A flat stretch of strand beside a glycine-rich loop offers a binder few large side chains to grip. The site on this DUF397 domain-containing protein from Jiangella mixes backbone amides and small polar groups with an arginine and scattered hydrophobic patches, and a binder has to repay the cost of stripping water from whichever polar groups it covers.

Target sequence: MTAADDRNADCQVKWCDETGSHAVHRKYLASVNGGIRGSGLVGVNVAQRVQPHSSVCVELTITTPWASTAGYLFAAPYVPDIAAALVDAASRARDLDGARRRKDDQHPPTA

Starting design, a 66-residue minibinder: MFKRHEEVMLEGFAKIKKKYPKEIEKVIKMKSEEEMKAMLKKMSPILSDDEYNIVGLYMKDKLEKQ

Predicted structure:
């Protein structure tokens, strides 16, 4: 008994947050609101498939109100480039949305 | 629901309940998917995009646990 935990069967993998029987070892790191109606929550986890034995990787999940949760696994060495691309995409999206707003203000949509 | 999602969803739902107590008390008592979809549509104009996602996920989680 290494910790005062009343949960059913702790996972032997020390970083894993799962208890009981599970197909994937997970550490739940973040949950981020997508910020668009229906985009739900984006989860960021450390993950490792139990069977077959696999590398520890990064998992992204998308849980939306009316659809099944989708998930993808990424090898950890590739994640920094993915993160940089996401940051760049966000910057470009903000710039484009700013330009669209200025254009809409100049030529407001007709009713 | 994934553990971190549940924490975010429950925290956000509590904040929304403080803002719209009458509407959210109805959501808590709802059991049918049809009622929940109709209520989310009714509330949509007063909810922010973030709040919409939280209420919708509350409803999804509630339906899955029934």
């Amino acid at each position: 008994m290494t910790a005062a935990d009343d949960r059913n069967a702790d996972c032997q993998v020390k970083w894993c947050d799962e208890t009981g029987s599970h197909a994937v070892h997970r550490k739940y790191l973040a949950s981020v609101n997508g910020g668009i109606r229906g985009s739900g929550l984006v989860g960021v986890n450390v993950a490792q498939r139990v069977q077959p034995h696999s590398s520890v990787c990064v998992e992204l999940t998308i849980t939306t109100p009316w659809a099944s949760t989708a998930g993808y696994l990424f090898a950890a060495p590739y994640v920094p480039d993915i993160a940089a691309a996401l940051v760049d995409a966000a910057s470009r999206a903000r710039d484009l949305d700013g330009a669209r707003r200025r254009k809409d203000d100049q030529h407001p949509p007709t009713a | 629901m994934f553990k971190r999602h549940e924490e975010v969803m429950l925290e956000g739902f509590a904040k929304i309940k403080k803002k719209y107590p009458k509407e959210i008390e109805k959501v808590i008592k709802m059991k049918s998917e049809e009622e929940m979809k109709a209520m989310l549509k009714k509330m949509s104009p007063i909810l922010s995009d973030d709040e919409y996602n939280i209420v919708g996920l509350y409803m999804k989680d509630k339906l899955e646990k029934q």

The binder's first helix lies along the target's strands around Tyr28, Ser31 and Leu41. Its third and fourth helices meet the target's loops from Gly34 to Gly40 and from Thr64 to Ala67. Every structure and binding outcome here is a prediction, with no measured affinity behind it. Each design applies its swaps to the running best, which is initially the starting sequence.

According to the prediction, the variant with p.Asp49Ser, p.Asp50Glu and p.Asn53Ala binds the target worse than the running best. All three swaps sit in helix 4, where Asp49 forms a salt bridge with the target's Arg37, Asp50 meets the target's Asn33, and Asn53 hydrogen bonds into the glycine-rich loop. The variant cannot be placed reliably on the target. Lost polar partners are a plausible cause, but no one swap can be blamed.

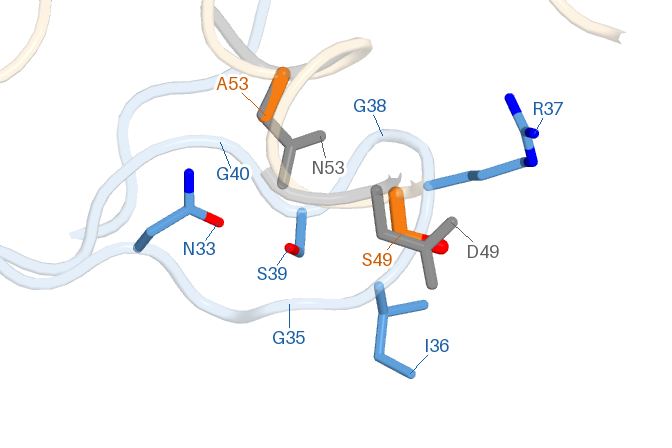
Binder swaps p.Asn53Ala and p.Asp49Ser near the target's Asn33, Arg37 and Ser39, with old side chains gray, new ones orange and target residues blue. These views use one predicted model apiece and draw its polar contacts as dashes; the text follows the consensus of the predictions, so the two can differ.

The way I read the prediction, p.Asn53Thr is a loss for binding. The binder's Asn53 hydrogen bonds to the target's Asn33 and Ser39 and to the backbone of Ile36, Gly38, Ser39 and Gly40. With threonine, no dependable binding arrangement emerges. I infer that a short, branched side chain cannot replace an amide that both donates and accepts hydrogen bonds at longer reach.

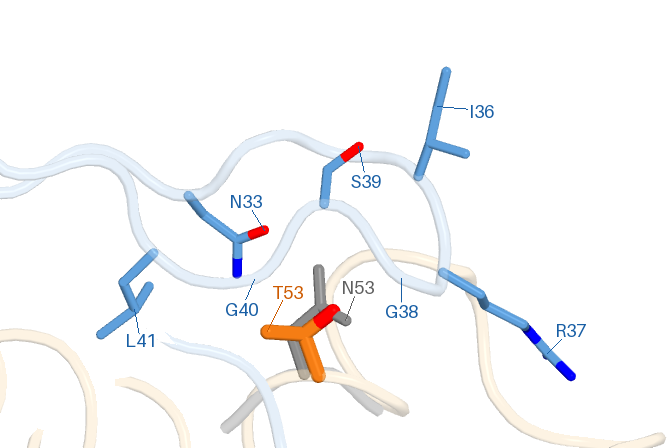
Binder swap p.Asn53Thr beside the target's Asn33 and Ile36 through Leu41.

Here's what p.Asp50Tyr does to this binder: it lowers predicted affinity. Asp50 rests against the target's Asn33 and hydrogen bonds to it through the binder's backbone. Tyrosine keeps that backbone, yet the complex becomes too uncertain to interpret. The ring's bulk or the missing charge may be responsible.

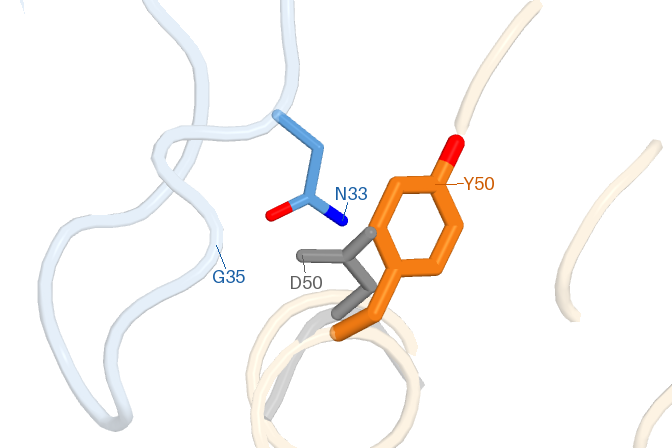
Binder swap p.Asp50Tyr beside the target's Asn33 and Gly35.

The combined p.Arg4Asp, p.Ser44Trp and p.Tyr52Trp change is about neutral for predicted binding. In helix 1, Asp4 gives up the arginine's hydrogen bond to the backbone of the target's Tyr28. Trp44 in helix 3 adds contact with the target's Arg37, and Trp52 in helix 4 spreads from that arginine to the target's Gly38 and Trp66. Gains and losses may cancel, and the starting design remains the running best.

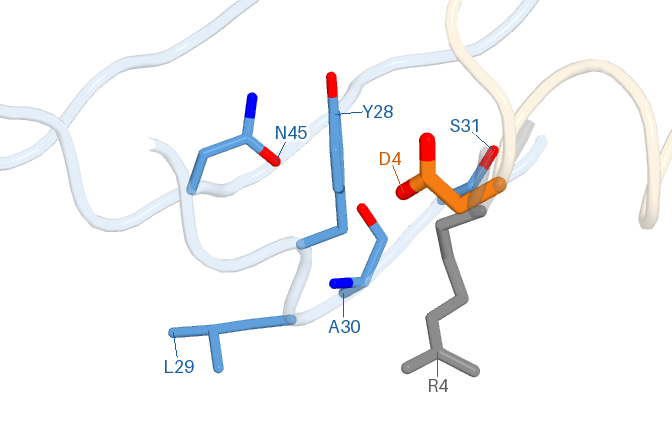
Binder swap p.Arg4Asp beside the target's Tyr28 through Ser31.

The variant with p.Ser48Thr, p.Tyr52Ser and p.Lys60Arg behaves as a compromised binder in the model. Ser48, in a loop, only grazes the target's Arg37, whereas Tyr52 lies against it. Lys60 in helix 4 hydrogen bonds to the backbone of the target's Thr64 and Ala67. The variant's placement is unreliable, so I cannot tell whether the missing ring, the broader cation or the added methyl matters most.

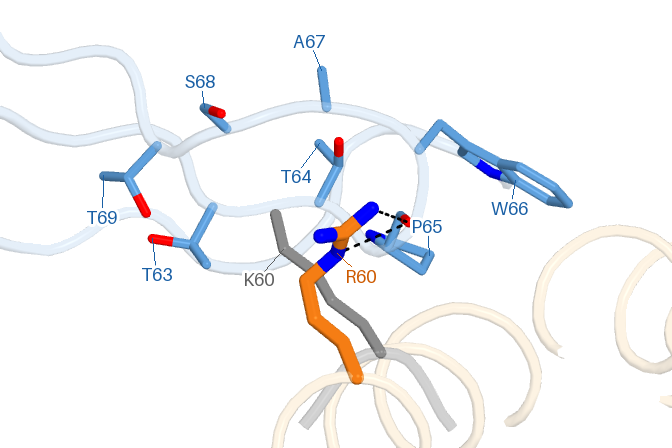
Binder swap p.Lys60Arg beside the target's Thr63 through Thr69.

According to the prediction, the p.Leu57Met variant binds better than the running best. Leu57 in helix 4 touches the target's Gly40, Leu41, Thr63, Thr64 and Pro65. Methionine keeps Leu41, Thr63 and Thr64, while the binder's Arg4 and Glu33 pick up the target's Tyr28 and Trp66, respectively. A flexible, unbranched chain may let the helices settle more comfortably, although the binder's His5 loses its hydrogen bond to the target's Thr61. Met57 is carried forward.

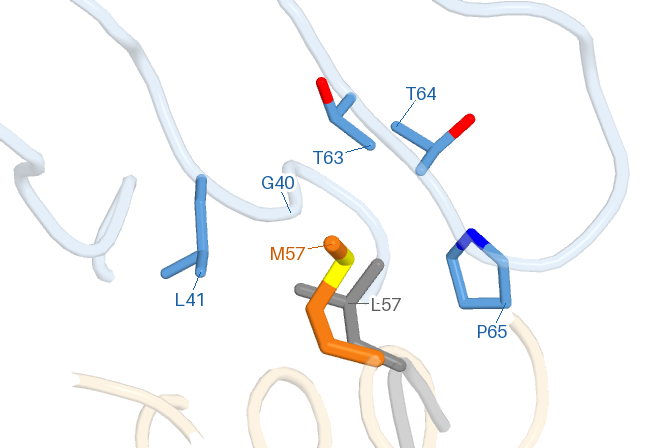
Binder swap p.Leu57Met among the target's Leu41, Thr63, Thr64 and Pro65.

As I see the model, p.Asp49Glu with p.Lys60Trp is a loss for binding. Asp49 pairs with the target's Arg37, and Lys60 lies along the target's Thr63 to Pro65 while donating hydrogen bonds to nearby backbone. No trustworthy complex is found. Glutamate preserves the charge, but tryptophan replaces a flexible amine with a rigid ring, making it my stronger suspect without isolating it.

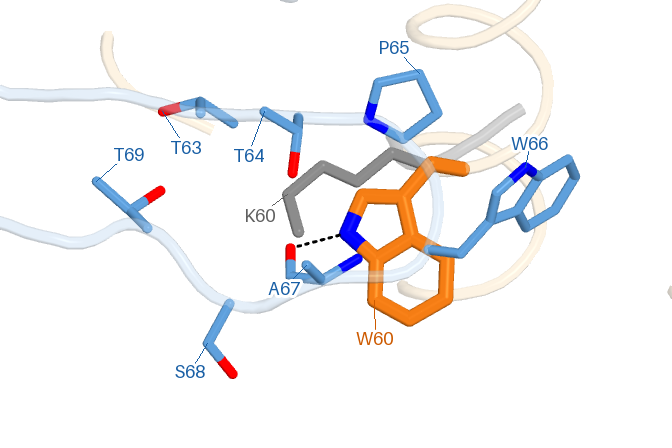
Binder swap p.Lys60Trp beside the target's Thr63 through Thr69.

Here's what p.Asp50Glu does on its own: it raises predicted affinity. Glutamate keeps the same backbone hydrogen bond and side-chain contact with the target's Asn33, so the contacts do not explain the gain. Glutamate generally suits a helix better than aspartate, which may contribute. The result also points to p.Asp49Ser or p.Asn53Ala as the trouble in the first design. Glu50 joins the running best.

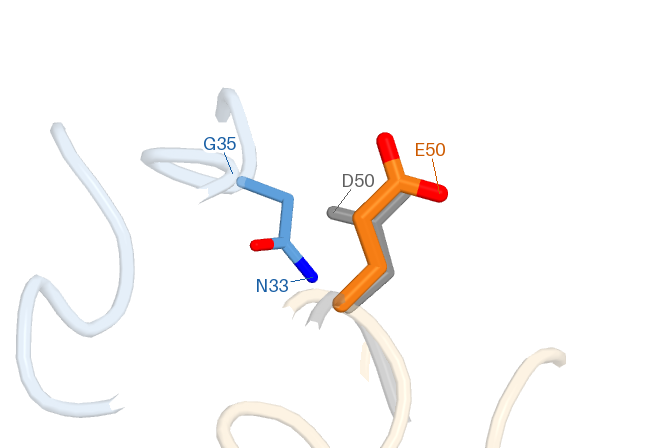
Binder swap p.Asp50Glu beside the target's Asn33 and Gly35.

The p.Val8Ala change hurts predicted binding. Val8 in helix 1 sits against the target's Ser31 and Leu41, but alanine only brushes Ser31. The binder's His5 also loses its hydrogen bond to the target's Thr63. Valine's methyl groups probably fill a space that helps seat this helix.

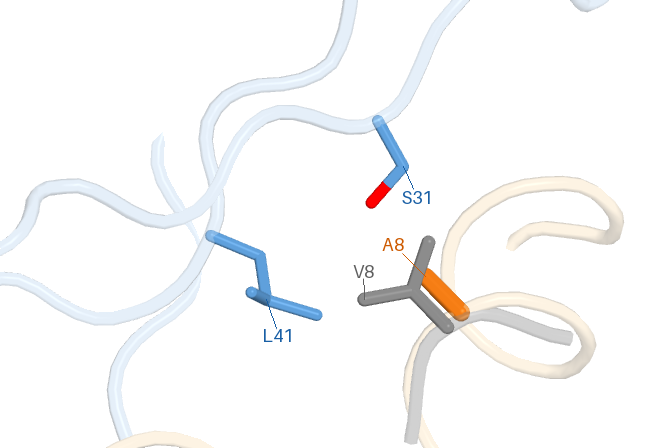
Binder swap p.Val8Ala beside the target's Ser31 and Leu41.

The variant with p.His5Asp and p.Glu33Lys behaves as an improved binder in the model. Asp5 keeps histidine's hydrogen bonds to the target's Ser31 and Thr63 and its contact with Leu41, while letting go of Val42. In helix 3, Lys33 touches the target's Trp66, as glutamate does. A carboxylate suits hydroxyl donors and a cation can suit an aromatic ring, so either swap could be responsible. Both are kept.

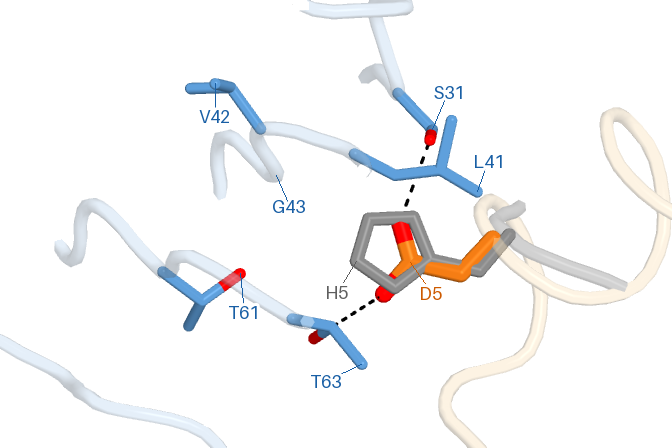
Binder swap p.His5Asp among the target's Ser31, Leu41, Val42 and Thr63.

According to the prediction, the variant with p.Asp5Glu and p.Asp49Glu binds worse than the running best. Glu5 retains the hydrogen bond to the target's Ser31 but trades Thr63 for the backbone of Gly43. Glu49 keeps the salt bridge to the target's Arg37 and adds contacts in that loop. Meanwhile, the binder's Arg4 loses packing against the target's Tyr28 and Leu29. The longer acids may shift the fit, though their separate effects are unknown.

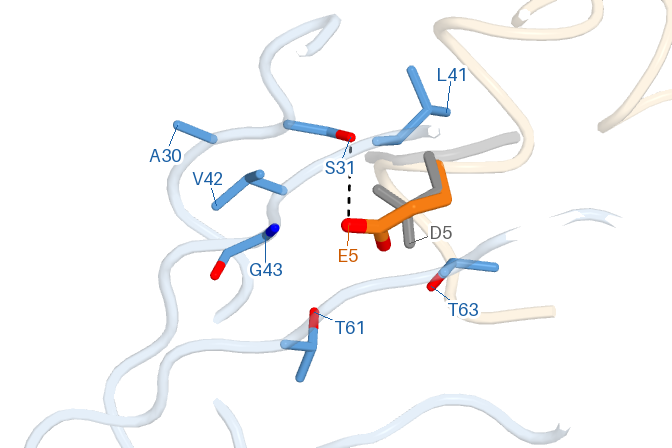
Binder swap p.Asp5Glu among the target's Ser31, Leu41, Gly43 and Thr63.

The way I read the prediction, the combination of p.Phe2Ser, p.Lys3Phe and p.Glu25Lys is a gain for binding. Near the binder's N terminus, Ser2 keeps the target's Tyr28 but gives up phenylalanine's contacts with Arg26 and Thr61. Phe3 meets both Tyr28 and Asp17 of the target, where lysine reaches only Tyr28. Position 25 in helix 2 has no lasting target contact either way. Moving the ring along by one residue may help, even as the binder's Asn53 loses its bonds to the backbone of the target's Ser39 and Gly40. All three swaps go forward, with the credit unresolved.

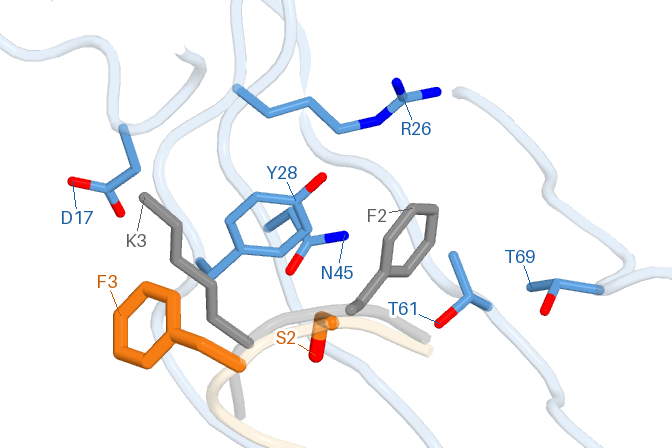
Binder swaps p.Phe2Ser and p.Lys3Phe near the target's Asp17, Arg26, Tyr28 and Thr61.

Here's what p.Arg4Lys does to this binder: it leaves predicted affinity about unchanged. Lysine still lies along the target's Tyr28 and Leu29, but lacks arginine's contact with Ala30 and its hydrogen bond to the Tyr28 backbone. That bond appears dispensable here. The running best retains Arg4.

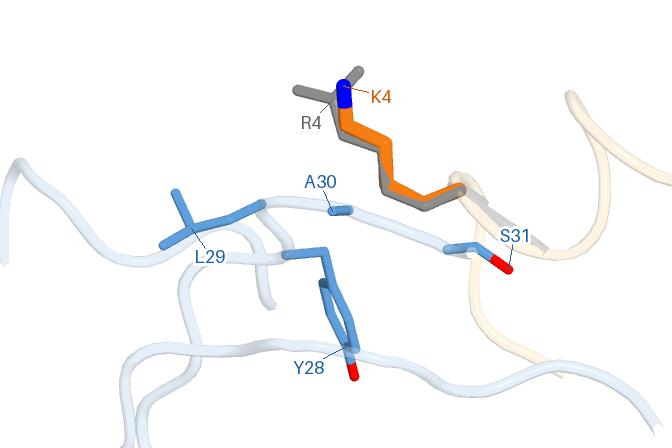
Binder swap p.Arg4Lys beside the target's Tyr28 through Ser31.

The p.Arg4Tyr and p.Met57Leu change hurts predicted binding badly. Tyr4 covers the target's Tyr28 to Ala30 without the backbone hydrogen bond, and Leu57 lacks methionine's contact with the target's Pro65. Leucine has already compared unfavorably at this position. Since lysine manages without the same hydrogen bond, any added cost from tyrosine more likely reflects its shape or lack of charge.

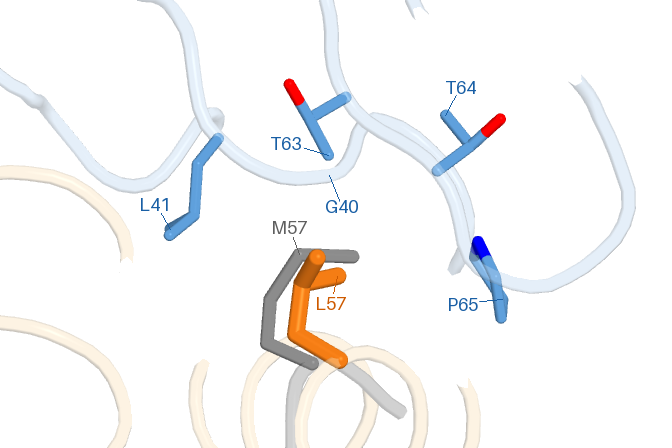
Binder swap p.Met57Leu among the target's Leu41, Thr63, Thr64 and Pro65.

The variant with p.Val8Ser, p.Ser44Asp and p.Met57Leu behaves as a severely compromised binder in the model. Ser8 scarcely reaches the target's Ser31 and Leu41, echoing alanine. Asp44 gains a salt bridge to the target's Arg37, and Leu57 keeps methionine's partners while adding the target's Gly40. These additions do not rescue the design. I suspect the smaller residue at 8 and the return of leucine, though Asp44 is untested alone.

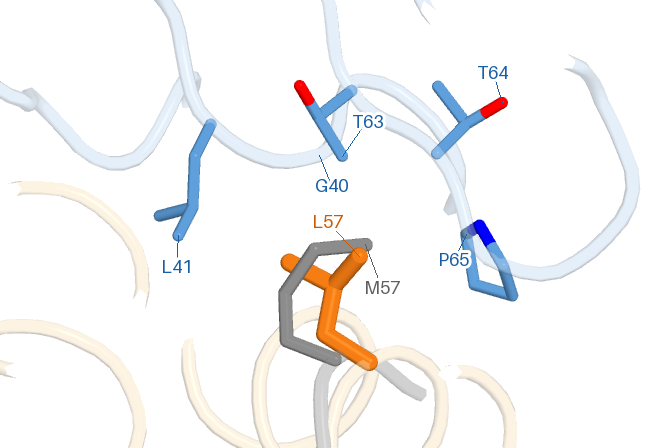
Binder swap p.Met57Leu beside the target's Gly40, Leu41 and Thr63 through Pro65.

According to the prediction, the p.Phe3Leu variant binds much like the running best. Leucine touches the target's Asp17 and Tyr28, just as phenylalanine does. This suggests that hydrophobic bulk is enough here and aromatic stacking is optional. Phe3 stays.

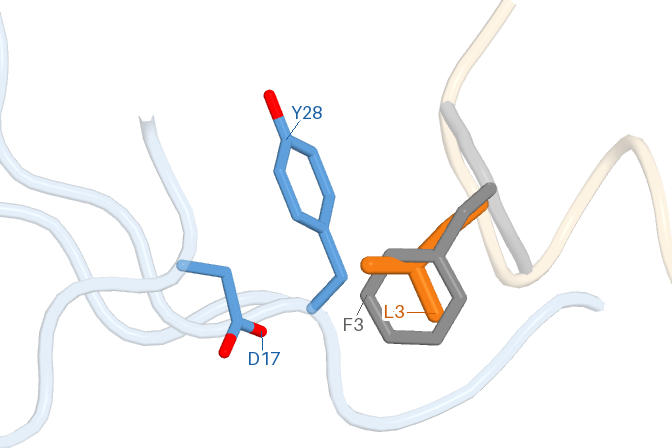
Binder swap p.Phe3Leu beside the target's Asp17 and Tyr28.

As I see the model, p.Asp49Val with p.Glu50Ser is a loss for binding. Val49 lies against the target's Gly35 to Arg37 but cannot form the salt bridge. Ser50 keeps the backbone hydrogen bond to the target's Asn33 and adds one from its hydroxyl, while losing glutamate's packing. Removing both acids near the target's arginine plausibly outweighs the new bond.

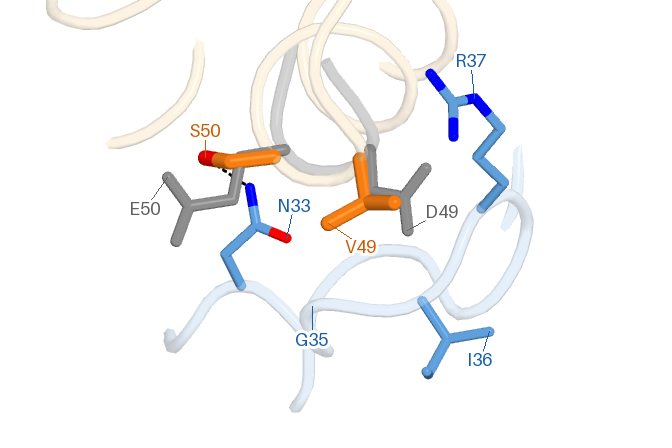
Binder swaps p.Asp49Val and p.Glu50Ser beside the target's Asn33 and Gly35 through Arg37.

Here's what p.Asp5His and p.Met57Leu do together: they lower predicted affinity. His5 still hydrogen bonds to the target's Ser31 and Thr63 and covers more surface, including Val42. Leu57 loses the target's Thr64 and Pro65. The return of leucine could account for the decline by itself, so this does not establish that aspartate beats histidine.

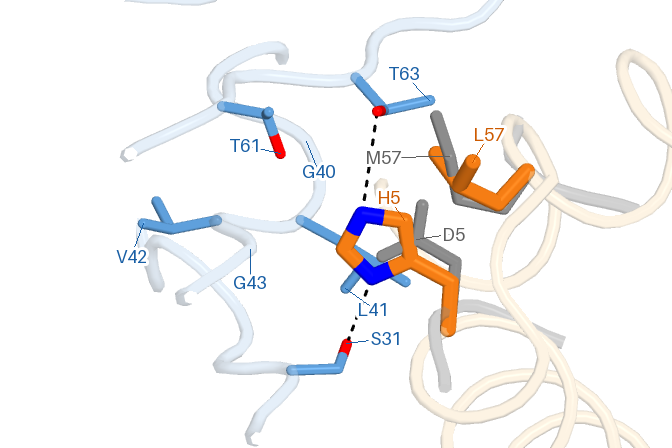
Binder swaps p.Asp5His and p.Met57Leu near the target's Ser31, Leu41, Val42 and Thr63.

The combined p.Arg4Lys, p.Asp5Ala and p.Leu47Asp change greatly hurts predicted binding. Lys4 repeats the contacts it makes alone, where it is tolerated. Ala5 cannot hydrogen bond to the target's Ser31 or Thr63. Asp47, in the loop before helix 4, keeps its backbone bond to the target's Arg37, but the binder's Ser44 loses its hold on that arginine. Suspicion falls on the missing polar group at 5, a disturbed loop at 47, or both.

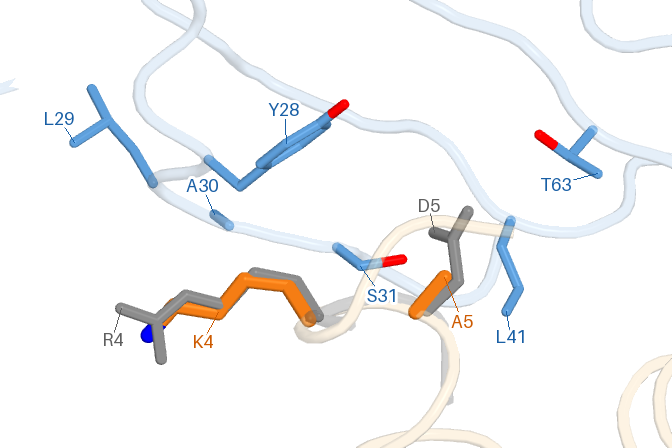
Binder swaps p.Arg4Lys and p.Asp5Ala near the target's Tyr28, Ser31, Leu41 and Thr63.

The best design overall carries p.Phe2Ser, p.Lys3Phe, p.His5Asp, p.Glu25Lys, p.Glu33Lys, p.Asp50Glu and p.Leu57Met. It is predicted to bind far better than the start, and its interface is modelled with confidence.

Final sequence: MSFRDEEVMLEGFAKIKKKYPKEIKKVIKMKSKEEMKAMLKKMSPILSDEEYNIVGMYMKDKLEKQ

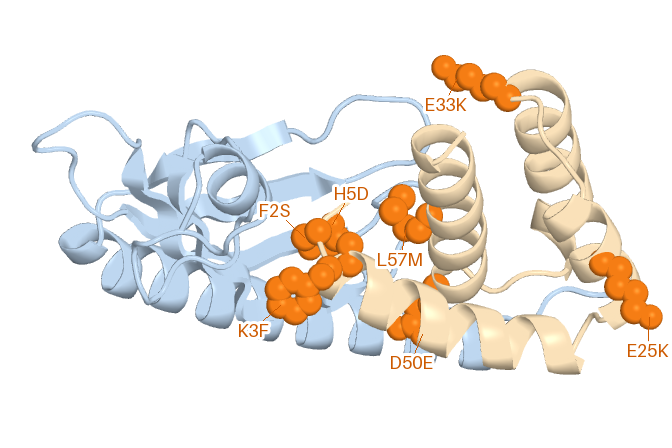
The whole final complex, with the target pale blue, the binder pale orange and side chains that differ from the start as orange spheres.

Along the target's strands, the predictions favor a short hydrogen-bonding side chain at binder position 5, able to reach both Ser31 and Thr63, with valine at 8 against the target's Leu41. Phenylalanine or leucine at binder position 3 serves to cover the target's Tyr28, and arginine or lysine at 4 lies alongside.

At the target's glycine-rich loop, they favor binder Asn53 for its hydrogen bonds, Glu50 beside the target's Asn33, and Asp49 paired with the target's Arg37. Toward the target's Thr63 to Ala67, they favor flexible Met57 over leucine, with Lys60 donating to the backbone. Support for binder positions 5, 49 and 60 is less direct, because they change only alongside other swaps.

The clearest things to avoid in the binder are shrinking Val8, replacing Asn53 with threonine, placing tyrosine at 50 and returning to leucine at 57. Extra contacts alone are a poor guide: in these predictions, the target favors side chains whose length and shape preserve the fit across both its strands and its loops.